# Tuning a nanobody against a bacterial DUF6504 protein

The target, a bacterial DUF6504 domain-containing protein: MKRYPLLQVECGPGQEPVQIRFRGQALQVLELLECWQDTGCWWAGESEKTFYRLVFEDQSVREIFYDRKENSWYLYKTYD

The starting binder, a 112-residue nanobody: EVQLVESGGGLVQAGGSLRLSCVASGITLGRNLMAWYRQPPGNERDWVATILGGYPWYADSVKGRFTVSRDNAKNTLYLQMNSLEPEDTATYYCWDARYRIWGQGTLVTVSS

Co-folded model of the target and the binder:
Amino acid sequence: MKRYPLLQVECGPGQEPVQIRFRGQALQVLELLECWQDTGCWWAGESEKTFYRLVFEDQSVREIFYDRKENSWYLYKTYD
Amino acid sequence: EVQLVESGGGLVQAGGSLRLSCVASGITLGRNLMAWYRQPPGNERDWVATILGGYPWYADSVKGRFTVSRDNAKNTLYLQMNSLEPEDTATYYCWDARYRIWGQGTLVTVSS
């Protein structure tokens, strides 16, 4: 079973991802490119995992996801 | 010059509606994380709504009454406010996370 690195994600008041901290590096979220659940993006939050493809302040693009059962955030993919 | 300018505020009776605009100049809004905040007289700024890409979030106090949206062709963020209550009286500000800038604010007064 593939295990993804745990992220500390700071959320805004609406529980939107606004900053990540991974291995001591804090990066602000600037843009959302795509949001999906297992097969597509659902805003209702009813699926087990919600994925976000985000642009951060250092211009990096990363995918992160929130796991509702574990109540935790994980790094899924880094583009570069 | 990078600037956000809010407009559309004014005096409205309870139950009424207003649409606020936040026009960006010197920048392209695109899919930036943007938000509306409000500052009631004599109080701190409270979060109202956020848009990230095309996905909105709302404070519980405004859910179902307010709608945030963005028109990238007009480089403008909107806040549609319906069923206004006296408790919505505040100066409303827009915020852009990419450029870390605030607008100057637009006053909304809701009379009973």

The site combines target strand residues V18, Q19, Q28 and L30 through C35 with loop residues P13, G14, E16 and P17. It mixes hydrophobic side chains with acidic ones, and the binder meets it with all three CDR loops and framework residue W47. Nanobody numbering here is sequential along the chain.

Every structure and binding effect below is a computational prediction, not a measurement. Each step mutates the template, meaning the best design so far.

## 1. L33->F, L52->P and Y55->D

Together, these binder mutations produce looser predicted binding than the template. In CDR1, L33 makes a backbone-to-backbone hydrogen bond with target L30. In CDR2, L52 packs against target V29, E31 and L32, and Y55 against L32 and C35. The variant has no reliable pose. Proline could distort the loop, and aspartate brings charge to a hydrophobic patch, but no single mutation can be blamed.

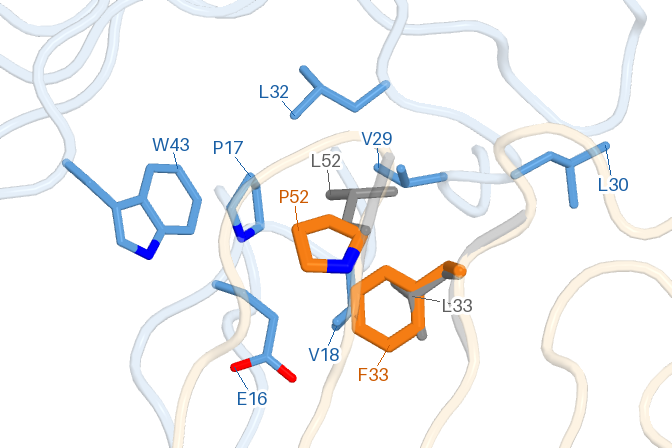
L33->F and L52->P overlaid on the template's pose near target V29, L30 and L32, with old side chains gray, new ones orange and target residues blue. The close-ups each come from a single predicted structure, whose polar contacts are dashed; the description keeps to bonds found in a majority of the models.

## 2. Y55->Q

The Y55->Q variant is predicted to associate less readily than the template. Tyrosine lays a broad ring against target L32 and C35, while the glutamine version cannot be placed with confidence. A flexible, polar side chain is probably a poor cover for this patch.

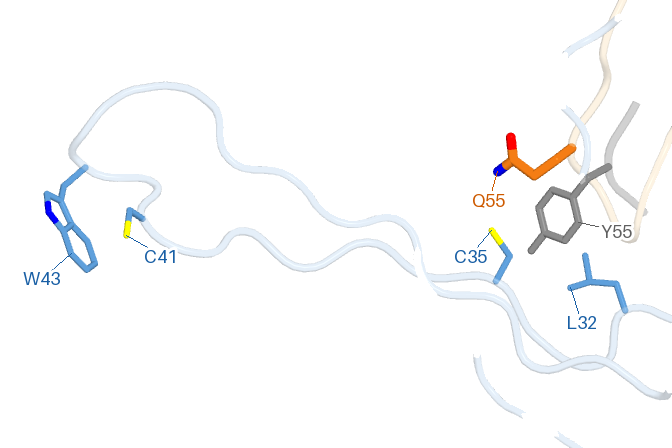
Y55->Q beside target L32, C35, C41 and W43.

## 3. T50->Q

Once T50->Q is introduced, the nanobody becomes a weaker binder in the model. This CDR2 threonine touches target E16 and hydrogen-bonds to it. Glutamine can donate hydrogen bonds too, but no dependable pose emerges, perhaps because it is too long for the space.

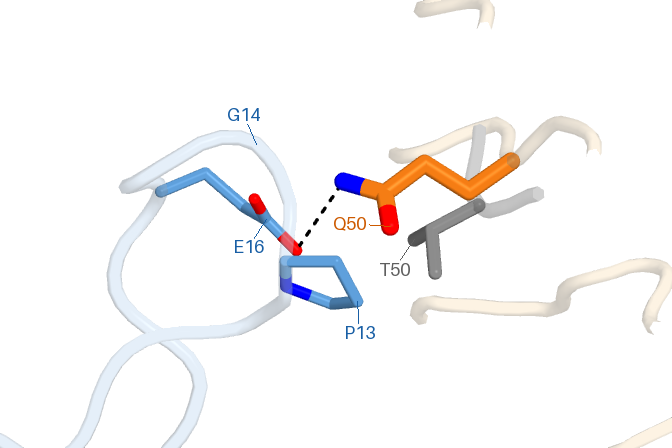
T50->Q near target P13, G14 and E16.

## 4. L33->G

L33->G gives what is likely a poorer binder than the template, by prediction, and leaves the pose uncertain. The hydrogen bond from L33 to target L30 uses backbone atoms, which glycine also has. However, glycine's flexibility may make that backbone harder to hold in place.

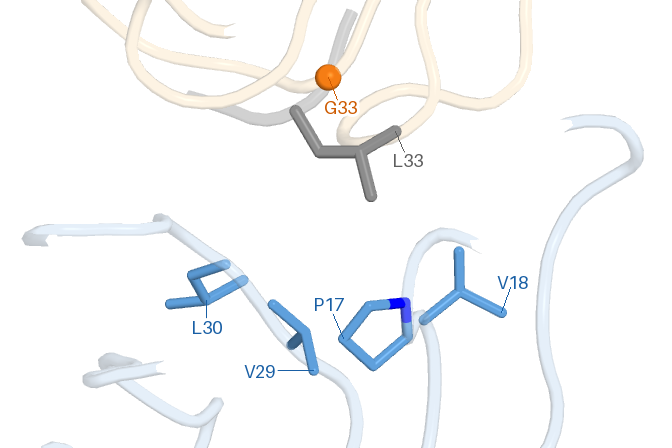
L33->G near target P17, V18, V29 and L30.

## 5. Y55->I, P56->M and W57->L

In a word, the prediction for this CDR2 trio is "worse". Y55 covers target L32 and C35, P56 has no lasting contact, and W57 rests on G14 and E16 while hydrogen-bonding to the G14 backbone. No convincing pose remains. All the replacements are hydrophobic, so ring shape, the tryptophan's hydrogen bond or proline's stiffness may be what is missing.

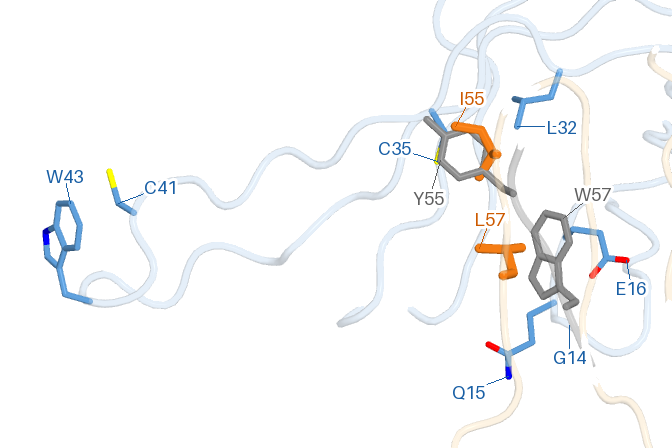
Y55->I and W57->L near target G14, E16, L32 and C35.

## 6. N32->Y

N32->Y in CDR1 produces tighter predicted binding than the template. Asparagine only grazes target L30 and E31, whereas tyrosine packs against L30, and binder Y55 also picks up target E34.

There are losses: binder L33 gives up its backbone bond to target L30, and the CDR3 residues R98 and R100 lose their salt bridges to target E31 and E57, respectively. The added packing apparently outweighs them. Y32 joins the template.

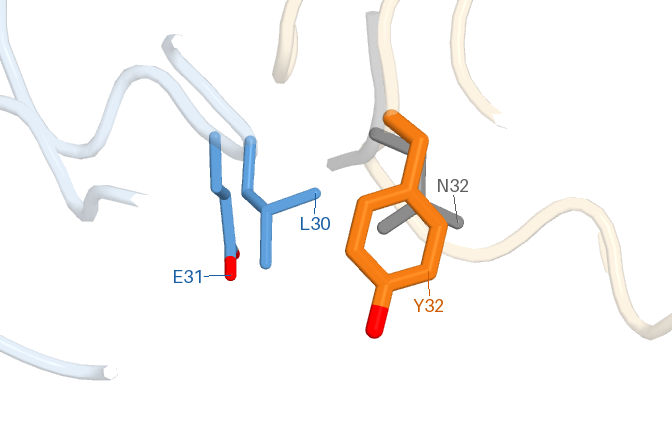
N32->Y beside target L30 and E31.

## 7. G30->K

The G30->K variant is expected to associate about as readily as the template. Neither glycine nor lysine keeps up a target contact from this CDR1 position, so the new charge has no evident partner. The template keeps G30.

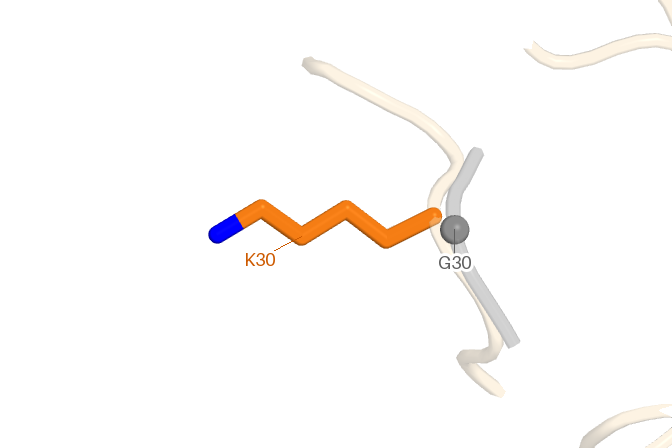
G30->K, with no target residue near enough to draw.

## 8. M34->H

With M34->H in place, the nanobody becomes a much tighter binder in the model. The contacts do not explain this, since neither residue at this CDR1 position steadily touches the target. Histidine might alter how the loop is supported, but that is a guess. H34 is carried forward.

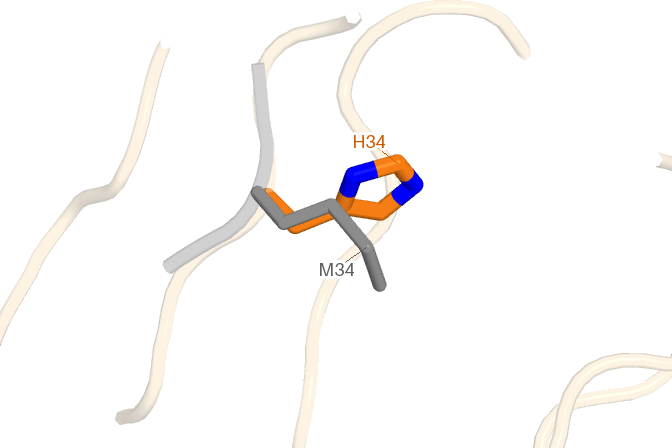
M34->H, with no target residue within drawing range.

## 9. L52->I

L52->I is predicted to make a poorer binder than the template. Both side chains pack against target E31 and L32, so the contacts offer no clear reason. Isoleucine branches closer to the backbone and may fit differently in this setting. L52 stays.

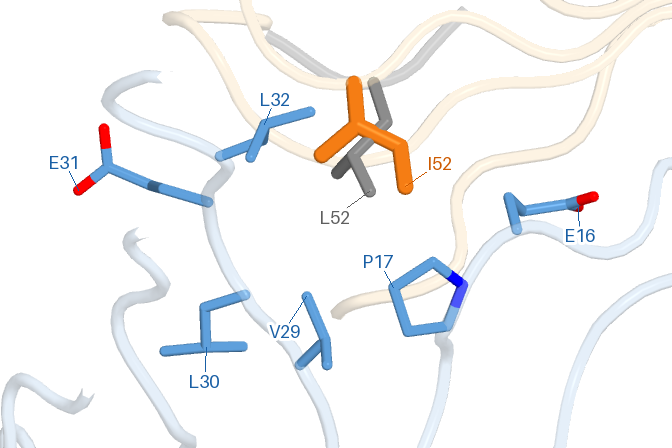
L52->I near target E16, V29, E31 and L32.

## 10. Y32->N

The one-word forecast for Y32->N is "worse". In the template, tyrosine packs against target L30 and E31, and the restored asparagine only skims them. This mirrors step 6 and suggests that the ring's larger surface still matters with H34 present.

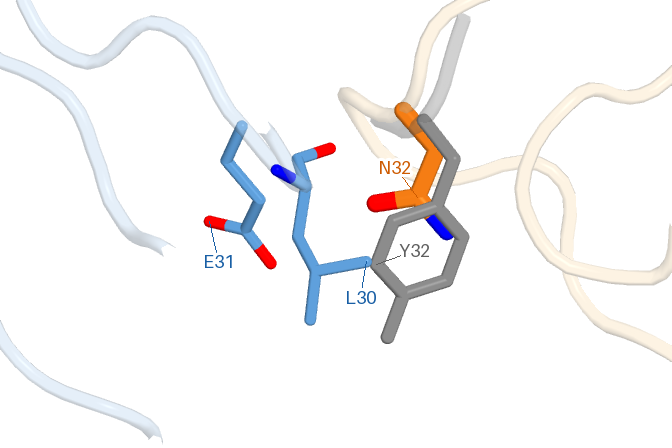
Y32->N next to target L30 and E31.

## 11. R31->I

R31->I in CDR1 produces far looser predicted binding than the template. Arginine here only brushes target L30, E31 and L32, yet the isoleucine variant has no trustworthy pose. Such light contact hardly explains the drop, though losing a positive charge near target E31 may contribute.

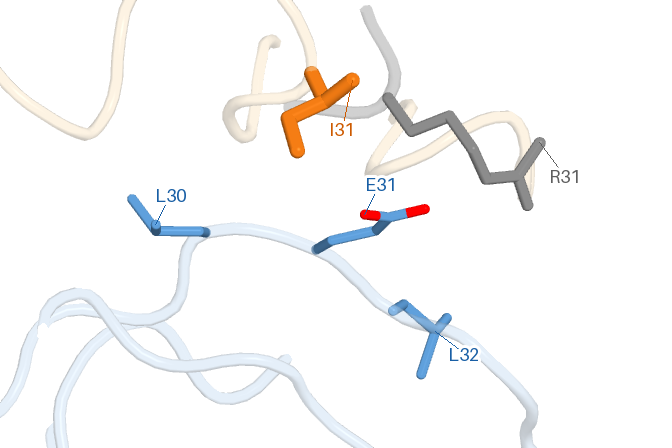
R31->I near target L30, E31 and L32.

## 12. R31->N

The R31->N variant is computed to associate far less readily than the template. Arginine's light touch on target L30, E31 and L32 again gives way to an uncertain pose. Since a polar replacement fares as badly as a hydrophobic one, charge or reach is probably what counts.

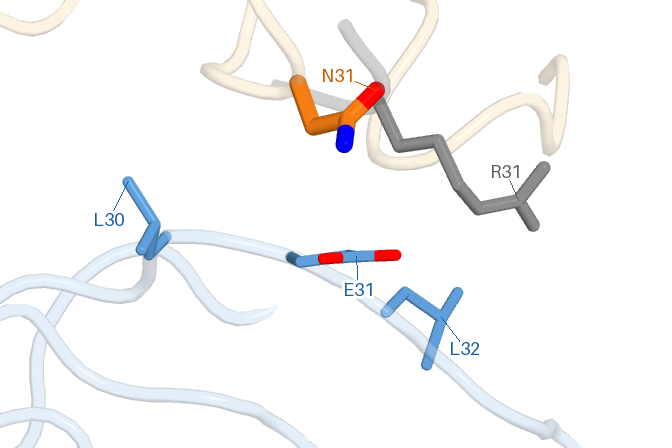
R31->N near target L30, E31 and L32.

## 13. G30->K, L52->I and A97->R

Once these mutations are introduced, the nanobody becomes a tighter binder by prediction. K30 still has no steady contact, and I52 adds target E16 to its packing on E31 and L32. In CDR3, where alanine had no lasting partner, R97 packs against target V18 and hydrogen-bonds to Q28. Elsewhere, binder R31 gains a salt bridge with target E31, while Y32 loses its contact there.

Alone, G30->K was neutral and L52->I unfavorable, so A97->R is the likeliest source of the gain, although the mutations may act together. All three enter the template.

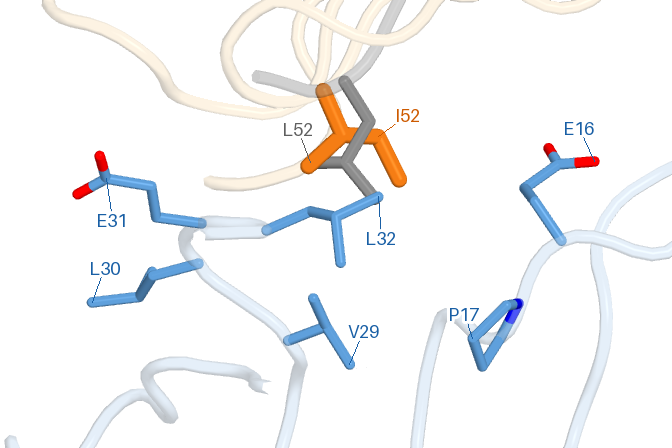
L52->I, one of this step's mutations, near target E16, E31 and L32.

## 14. G54->A

G54->A is likely on par with the template in predicted binding. Neither residue makes a persistent target contact, and CDR2 seems to tolerate the extra methyl group. The template keeps G54.

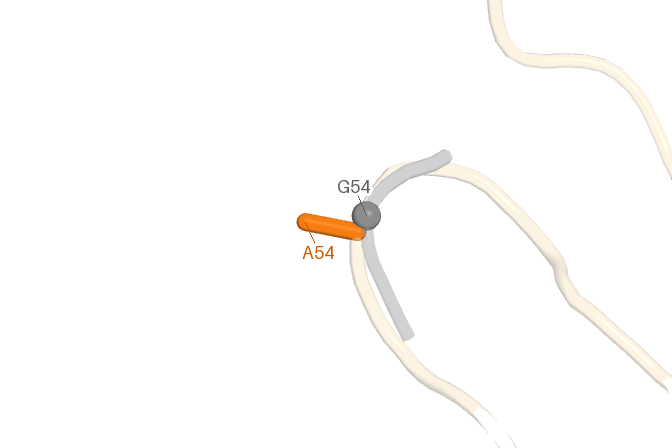
G54->A, with no target residue close enough to show.

## 15. R97->G

The prediction for R97->G is, in short, "much worse". Arginine packs against target V18 and hydrogen-bonds to Q28, while glycine holds no steady contact. This single mutation supports a major role for R97, though glycine may also loosen CDR3.

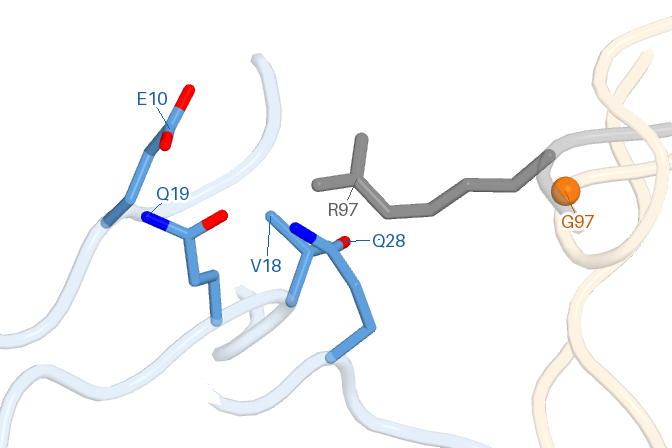
R97->G near target E10, V18, Q19 and Q28.

## 16. R97->N

R97->N produces much looser predicted binding than the template. Asparagine loses the packing on target V18 and only just reaches Q28. Binder T50 regains a hydrogen bond to target E16, but that does not compensate. The position seems to need arginine's combination of a long stem and a hydrogen-bonding tip.

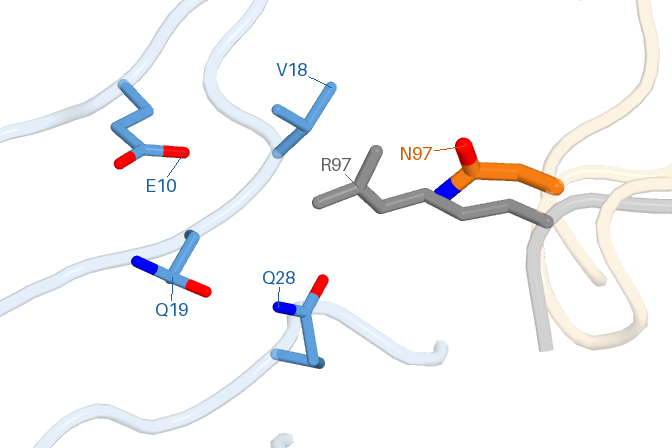
R97->N near target E10, V18, Q19 and Q28.

## 17. R31->K

The R31->K variant is predicted to associate less readily than the template. Lysine still packs against target E31 but loses the salt bridge, and binder Y32 regains contact with E31. The penalty is milder than isoleucine or asparagine incurred on the earlier template. Positive charge probably helps, with arginine's broad tip better shaped to meet the glutamate. R31 stays.

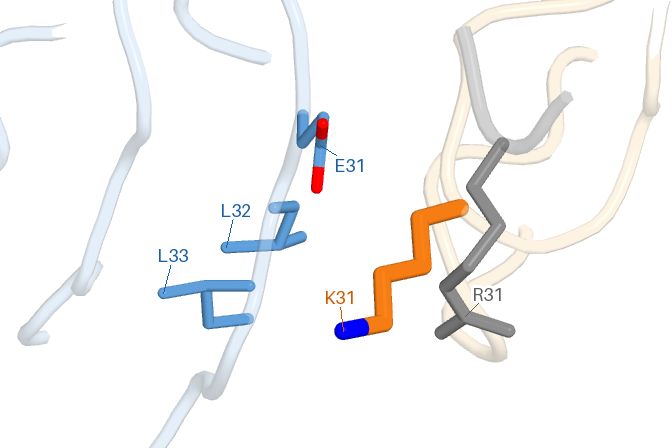
R31->K beside target E31, L32 and L33.

## What this target wants

The best design comes from step 13 and carries G30->K, N32->Y, M34->H, L52->I and A97->R. It is predicted to bind far better than the starting nanobody, with moderate confidence in the modelled interface.

Its sequence: EVQLVESGGGLVQAGGSLRLSCVASGITLKRYLHAWYRQPPGNERDWVATIIGGYPWYADSVKGRFTVSRDNAKNTLYLQMNSLEPEDTATYYCWDRRYRIWGQGTLVTVSS

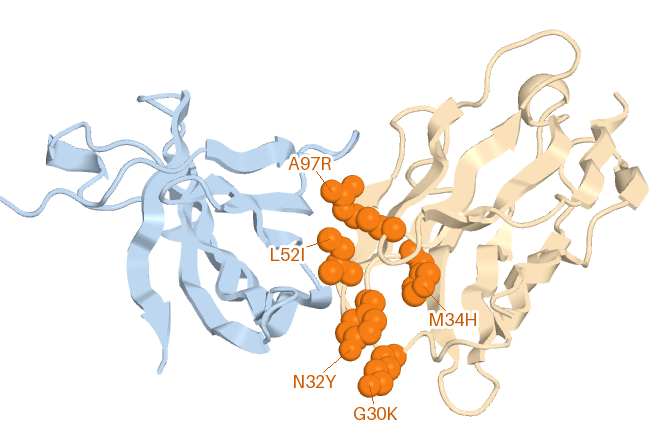
The final complex, with the target pale blue, the binder pale orange and side chains that differ from the start as orange spheres.

The predictions favor arginine at two binder positions: R31, which forms a salt bridge with target E31, and R97, which lies against target V18 and hydrogen-bonds to Q28. They also favor aromatic rings over the hydrophobic strand residues. Y32 covers target L30, while Y55 covers L32, E34 and C35 and hydrogen-bonds to the C35 backbone.

Hydrophobic binder residues complete the surface, with L33 on target V18, I52 on E16, E31 and L32, W57 on G14, E16 and L32, and W47 on P13 and G14. The evidence here is thinner: W47 was never mutated, W57 changed only in a group, and I52 helped, if at all, only in combination. Away from the contacts, histidine is strongly favored over methionine at binder position 34, while lysine at 30 and alanine at 54 make little difference alone.

The predictions argue against shortening or neutralizing either arginine, swapping Y32 or Y55 for a polar amide, putting glycine at binder position 33, or lengthening T50 to glutamine.